The starting design is an 80-residue helical minibinder directed at a 4Fe-4S ferredoxin-type domain-containing protein from Betaproteobacteria. All structures and binding effects described here are predicted by computation, and none has been measured.

Target sequence: MTKNTANIANAAACKQAPGVIVPIVNFKRCEGKADCVVVCPENVFEIRRIDAEDYQELGFFNKFKLRVHGMQVAYTPNADACMACGLCVKACPEKAITLARAA

Starting binder sequence: GDEELAKYGPYSPEELARYRAVKARDEKYYYKEKLIEGALIIALMAIDRAEKTGSRRARRRARRITRRARRFIRRVRALD

Structure prediction before any mutation:
Amino acid sequence: MTKNTANIANAAACKQAPGVIVPIVNFKRCEGKADCVVVCPENVFEIRRIDAEDYQELGFFNKFKLRVHGMQVAYTPNADACMACGLCVKACPEKAITLARAA
Amino acid sequence: GDEELAKYGPYSPEELARYRAVKARDEKYYYKEKLIEGALIIALMAIDRAEKTGSRRARRRARRITRRARRFIRRVRALD
């Protein structure tokens, strides 16, 4: 019952109920390496070609980077299953993933 | 490594094994990734200069540099 407010930051590192905290992929950093797919125990991620709408929102530099890396990025079609374990954040070699409260 | 995972743990042995496998893969290709990054930085600097100067000459140079960077990256990716 008693909770220590100092442990709130540590609680953010623990698993959460599904869909409360979800991963956000930064397409400016993502290179489609799929580390997130491999490590995620809840199969949240899918590597696929970036949608035209998401691509068009990118700046010139990031469009060039994506063309070089094959236009593949991680989407989160199953974000509702995310339990905020943090494996994807730590595994991503490009640091493209953060955890955030679902909208 | 395992120290970073401790901040988010505890993790199952299977979760740790998956994490270690991808990090080993990342480490295996480290030098190829550094070569690719270098080529991208050169191309991005040329693109940035062309954007800031706005000249037709600078844009042509940036396009030439980006073509060379793409060819180089393809060759690096073809290496074992």

Binder helix 2 supplies most of the interface. Its Y19 and V22 rest against target K90, A91, V38 and V39, its D26 lies close to the like-charged target D35, and its L40, L44 and I47 cover a hydrophobic patch of target F60, F61, F64 and V68. Helix 1 and the following loop meet target C85, G86, L87 and K90, while helix 3 reaches target F64, V68 and H69. This design is the first lead, and every replacement below is in the binder.

## Variant 1: K7F and I47Y

K7F with I47Y is predicted to be neutral and is not retained. Position 7 only grazes the target, at A13 before and C14 after. Y47 keeps target F60 and trades F61 for F64, apparently an even exchange of hydrophobic contacts.

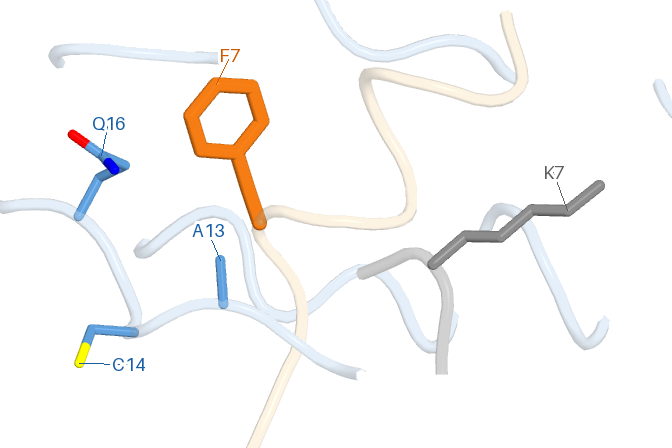
K7F near target A13, C14 and Q16, with the old binder overlaid on the new pose (old side chain gray, new orange, target residues blue). Throughout, dashed lines are the polar contacts of just the one model drawn; the text follows the consensus of the predictions, so the two can differ.

## Variant 2: V22Y and D48V

V22Y with D48V underperforms greatly in silico and yields no reliable pose. V22 fits against target D35, V38 and V39, whereas D48 has no stable contact. A tyrosine may be too large for the valine's site, although the two effects are not separated.

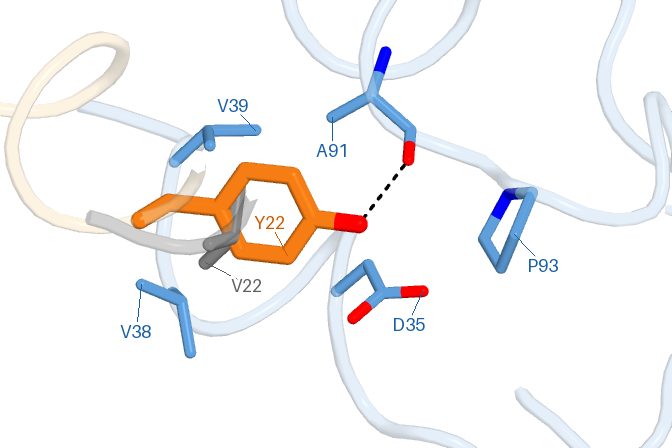
V22Y among target D35, V38, V39, A91 and P93.

## Variant 3: Y11H and L44Y

With Y11H and L44Y, predicted affinity rises, and this variant becomes the current lead. H11 preserves the hydrogen bond to the backbone of target C85 and the contact with L87, but no longer packs against C85. Y44, like the leucine, touches target F61. Elsewhere, binder L5 gains target L87 and binder E15 gains target P41, while binder K23 loses its bond to the target A91 backbone. The benefit may lie in this resettling and cannot be assigned to either replacement.

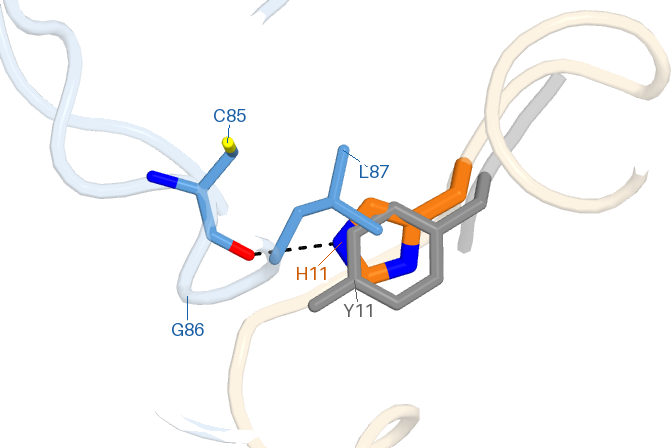
Y11H beside target C85, G86 and L87.

## Variant 4: Y19F and D26Q

The Y19F and D26Q variant is predicted to bind more tightly, and both replacements pass into the current lead. F19 keeps the tyrosine's contacts with target L87, K90 and A91. Q26 remains against target P93 and now hydrogen bonds to target D35 and the A91 backbone. Turning repulsion between two carboxylates into a hydrogen bond plausibly explains the gain, despite some lost packing at target F64 and V68.

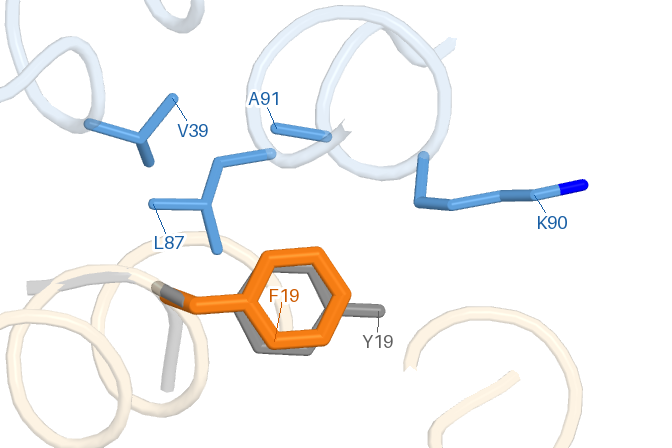
Y19F with target V39, L87, K90 and A91.

## Variant 5: P10R and E37I

P10R with E37I is inferior by the score. R10 retains target C14 but loses A11. I37 gives up the glutamate's packing against target K65 and H69 and its hydrogen bond to H69. Either loss, or a loop made more flexible without proline, could be responsible.

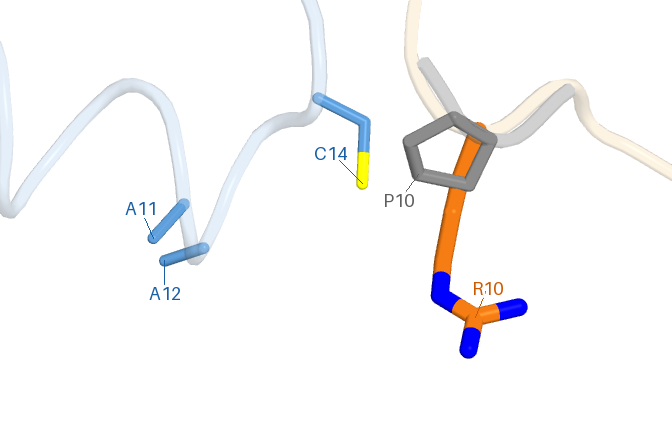
P10R near target A11, A12 and C14.

## Variant 6: L5K and K34H

Introducing L5K and K34H is predicted to be deleterious. L5 lies against target L87 and K90, and K34 forms salt bridges with target E31 and E94; neither new residue holds a steady contact. The cost probably reflects lost nonpolar packing, lost charge pairing or both.

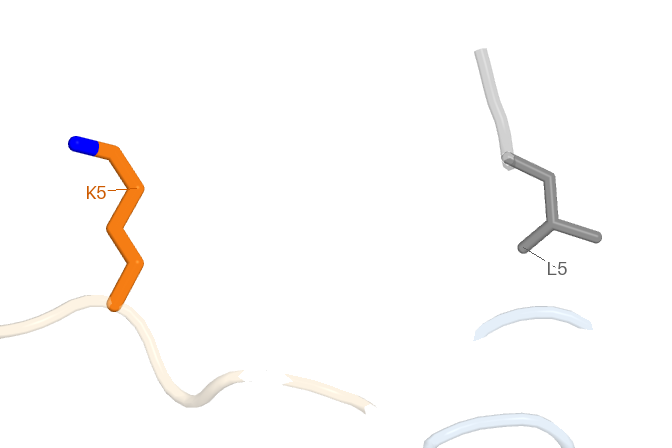
L5K, with the old binder overlaid on the new pose and no target residue near enough to draw.

## Variant 7: Y8R and Q26E

With Y8R and Q26E, predicted affinity falls. The Y8 ring spans target C85, G86, K90 and L99, whereas arginine offers only a hydrogen bond to the target A84 backbone. E26 loses the glutamine's hydrogen bonds and puts negative charge back beside target D35. Both changes look unfavorable, and binder H11 also loses its bond to target C85.

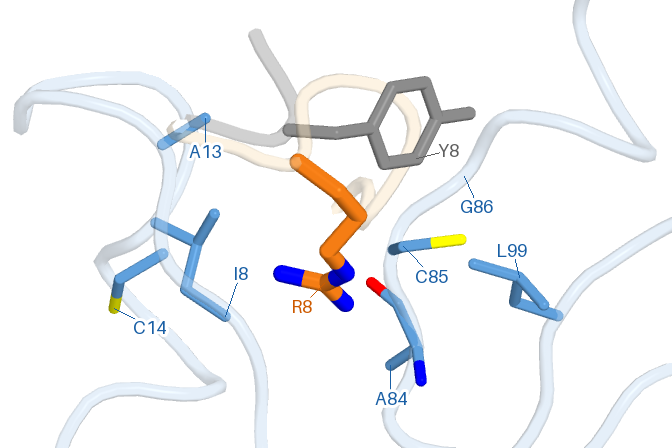
Y8R with target A13, C14, A84, C85, G86 and L99.

## Variant 8: L5Y and Q26V

L5Y with Q26V is far inferior by the score, and the binder cannot be placed with confidence. The valine side chain cannot reproduce the glutamine's bonds to target D35 and A91, and tyrosine may crowd target L87 and K90. Without a dependable pose, both explanations remain conjecture.

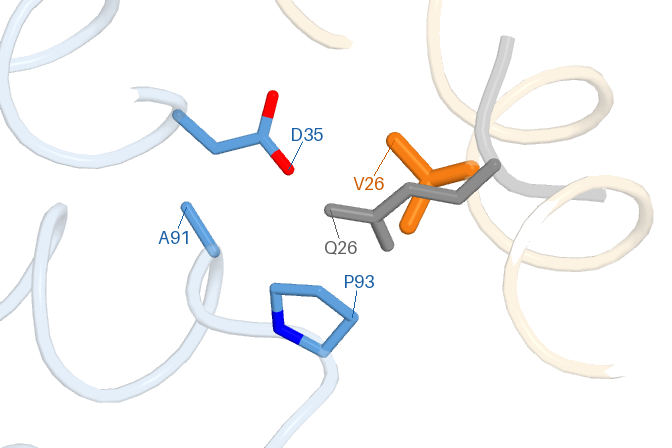
Q26V near target D35, A91 and P93, with the variant overlaid on the earlier design's pose.

## Variant 9: L5F and L40F

The variant carrying L5F and L40F is predicted to bind more weakly. F5 holds target K90 but loses L87, and binder E4 leaves target K90. F40 touches target V68 just as the leucine does. The larger rings find no new partners, suggesting that aliphatic side chains fit at least one of these sites better.

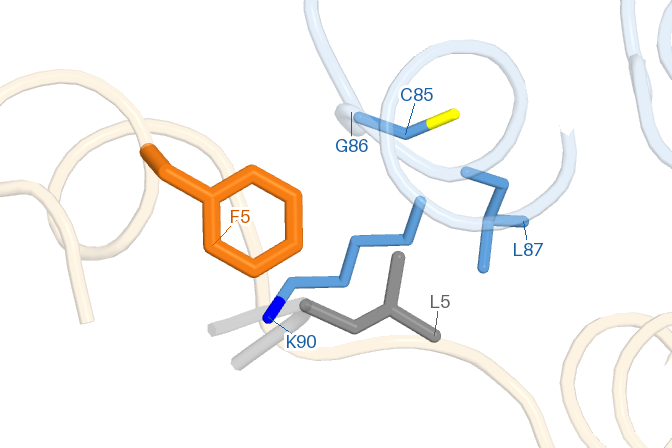
L5F near target C85, G86, L87 and K90, with the old binder overlaid on the new pose.

## Variant 10: Y30W and E37N

Y30W with E37N leaves predicted affinity about level, and the current lead stands. W30 loses the packing against target P93 and E94 and the hydrogen bond to E94, while N37 loses target K65 and H69. These contacts may be dispensable, or offset by the removal of charge near target E31 and the return of binder I73 to target V68.

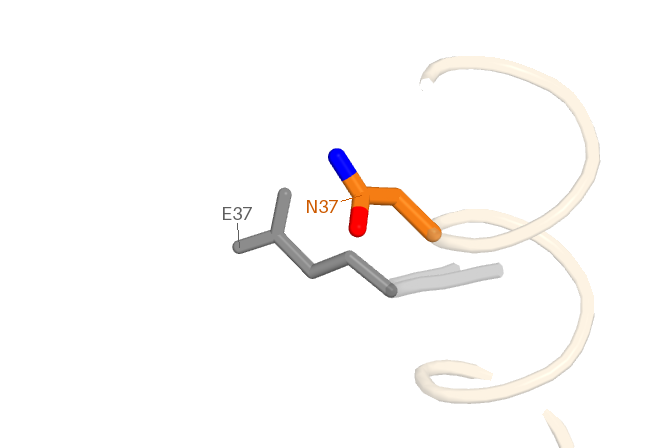
E37N, with the old binder overlaid on the new pose and no target residue within drawing range.

## Variant 11: E15W and K23E

E15W with K23E underperforms in silico. W15 lies against target V39, C40 and P41 but forfeits the salt bridge to target K15. E23 loses the lysine's hydrogen bond to the target K90 backbone, and the pose shifts. The added nonpolar contact seems not to compensate.

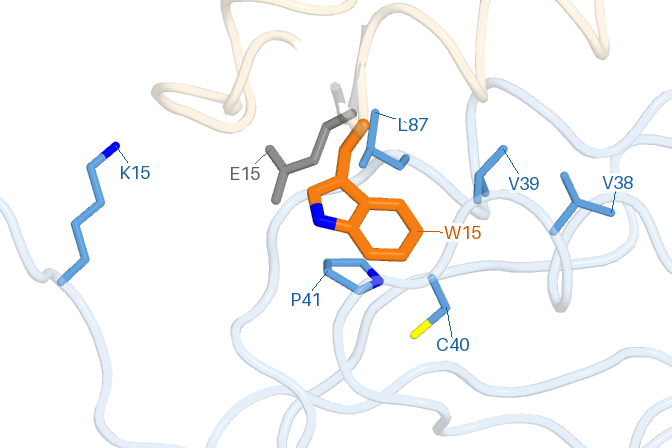
E15W among target K15, V38, V39, C40, P41 and L87.

## Variant 12: L5I and E37Y

Combining L5I and E37Y is predicted to be deleterious. I5 still meets target L87 and K90, Y37 loses target K65 and H69, and binder P10 leaves target C14. Variant 10 tolerates the same loss at position 37, so the contacts do not clearly explain this result.

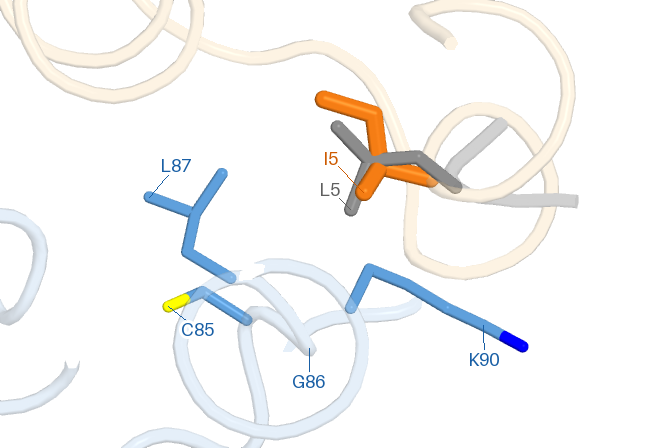
L5I beside target C85, G86, L87 and K90.

## Variant 13: Y44L and R49Y

Y44L with R49Y outperforms the current lead in silico and takes its place. By this stage Y44 lies against target F64, R67 and V68. The restored leucine keeps F64 and R67, while binder I41 takes up target V68. Position 49 has no stable target contact before or after. Better packing on the patch or an indirect effect of Y49 could account for the gain.

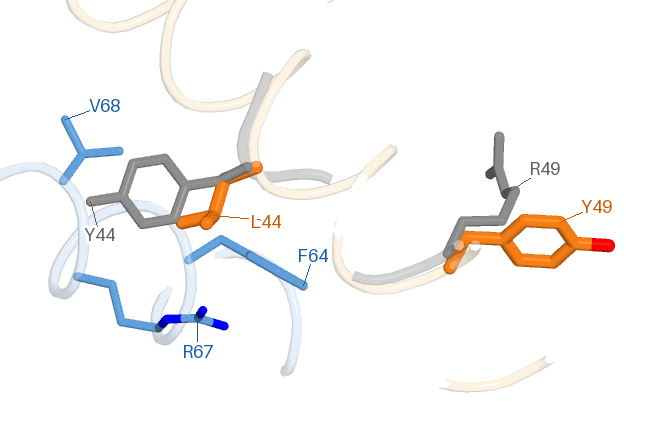
Y44L and R49Y, with target F64, R67 and V68.

## Variant 14: F19Y and R57K

F19Y with R57K is comparable by the score and is not carried forward. Either ring at position 19 contacts target L87, K90 and A91, and position 57 stays out of the interface. The hydroxyl seems to matter little, which points toward D26Q as the likelier contributor in variant 4.

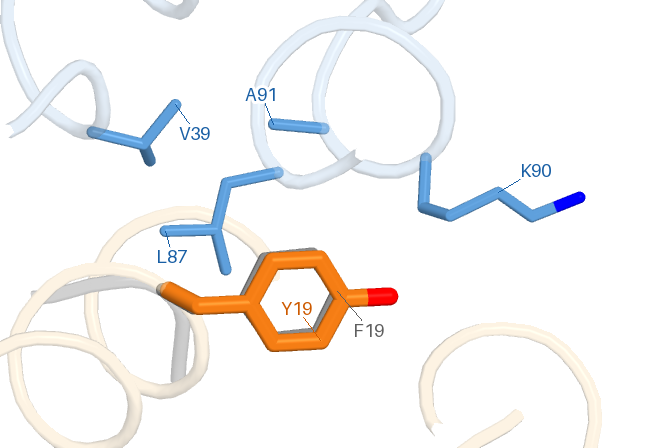
F19Y with target V39, L87, K90 and A91.

## Variant 15: E15D and L40V

With E15D and L40V, predicted affinity falls. Both shorter side chains keep their partners, target P41 and L87 for D15 and target V68 for V40, but binder L44 loses target R67. Valine's shorter reach and lower helix propensity may loosen this region, although contacts gained elsewhere leave the cause unclear.

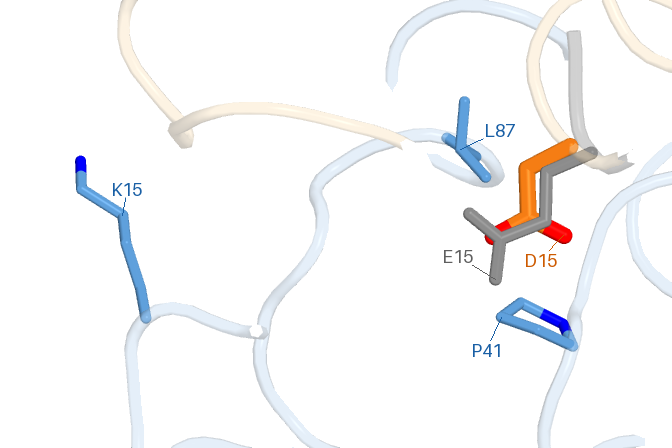
E15D near target K15, P41 and L87.

## Variant 16: K7Y and L44V

The K7Y and L44V variant is predicted to bind much more weakly. Y7 removes a positive charge near target K90 but only brushes target C14. V44 meets target F61 and F64 instead of F64 and R67, the pose shifts, and binder Y30 leaves target P93 and E94. Since variant 1 tolerates an aromatic residue at position 7, the valine is the stronger suspect.

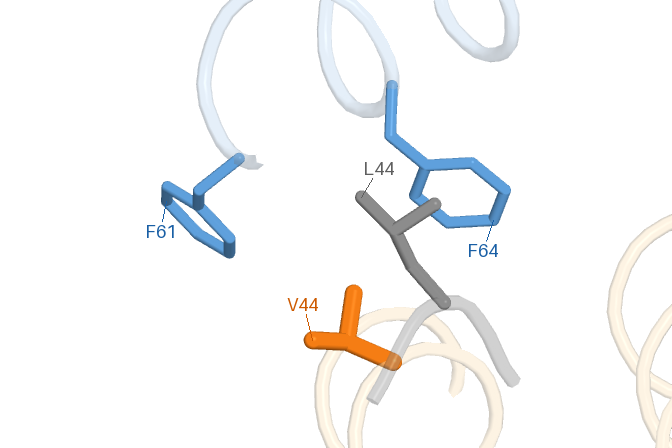
L44V near target F61 and F64, with the old binder overlaid on the new pose.

## Variant 17: E4D and E15D

E4D with E15D is predicted to be neutral, leaving the current lead in place. D4 scarcely reaches target K90, and D15 keeps target P41 and L87. This tolerance of E15D suggests that L40V is the costlier replacement in variant 15.

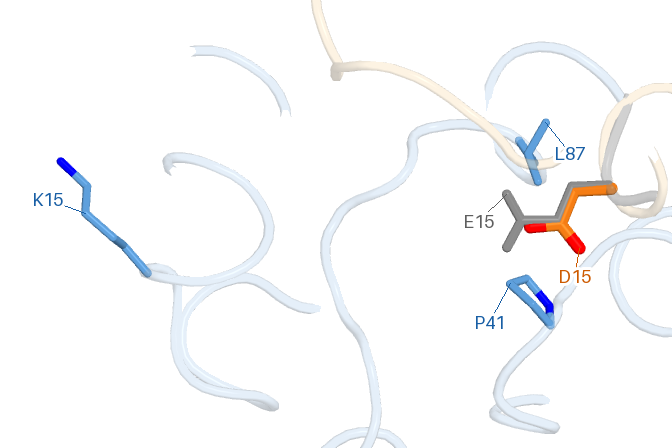
E15D alongside target K15, P41 and L87.

## Variant 18: E33R and L44V

E33R with L44V underperforms in silico. R33 makes fuller contact with target K33 than the glutamate does, though both partners are now positive. V44 holds target F64 but again loses R67, consistent with a need for a longer side chain there; its effect is still not isolated.

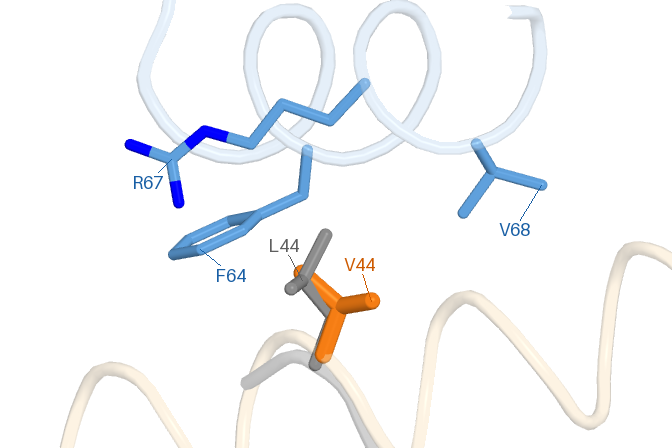
L44V beside target F64, R67 and V68.

## Variant 19: L5V and P10E

With L5V and P10E, predicted affinity is essentially unchanged, and neither is retained. V5 preserves the contacts with target L87 and K90, while position 10 remains at the fringe near target K15. A small aliphatic residue appears sufficient at position 5.

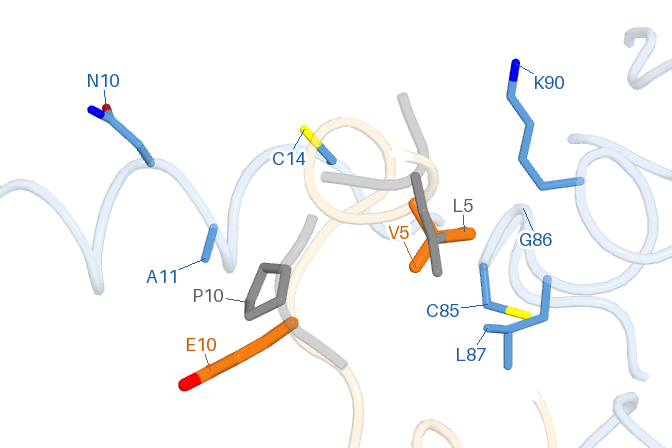
L5V and P10E with target N10, A11, C14, C85, G86, L87 and K90.

## The final design

The best design overall is variant 13, which carries Y11H, Y19F, D26Q and R49Y relative to the start. It is far superior to the starting design by the score, and its interface is predicted with confidence.

Final binder sequence: GDEELAKYGPHSPEELARFRAVKARQEKYYYKEKLIEGALIIALMAIDYAEKTGSRRARRRARRITRRARRFIRRVRALD

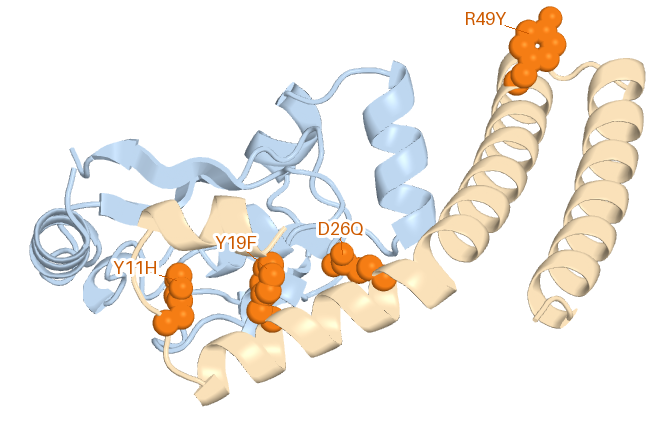
The final complex, with the target pale blue, the binder pale orange and side chains that differ from the start as orange spheres.

The predictions favor a binder that covers two largely hydrophobic regions and matches the polar surface between them. Because replacements come in pairs, the preferences at single positions are inferences. Around target L87, K90 and V39, the favored binder residues are leucine or valine at 5, tyrosine at 8, phenylalanine or tyrosine at 19 and a compact valine at 22. They are supported by an acidic residue at 15 and by H11 and K23, which hydrogen bond to the target backbone.

In the middle, the predictions favor the neutral amide of binder Q26 facing target D35 and A91, and the positive charge of binder K34 between target E31 and E94. At the patch around target F64 and V68, they favor leucine at binder positions 40 and 44, accompanied by I41 and M45.

Replacements to avoid, by these predictions, are an acid or valine at 26, a bulky ring at 5 or 22, lysine at 5, arginine at 8, and valine at 40 or 44. Isoleucine at 5 and isoleucine or tyrosine at 37 also occur only in variants that underperform, for less evident reasons.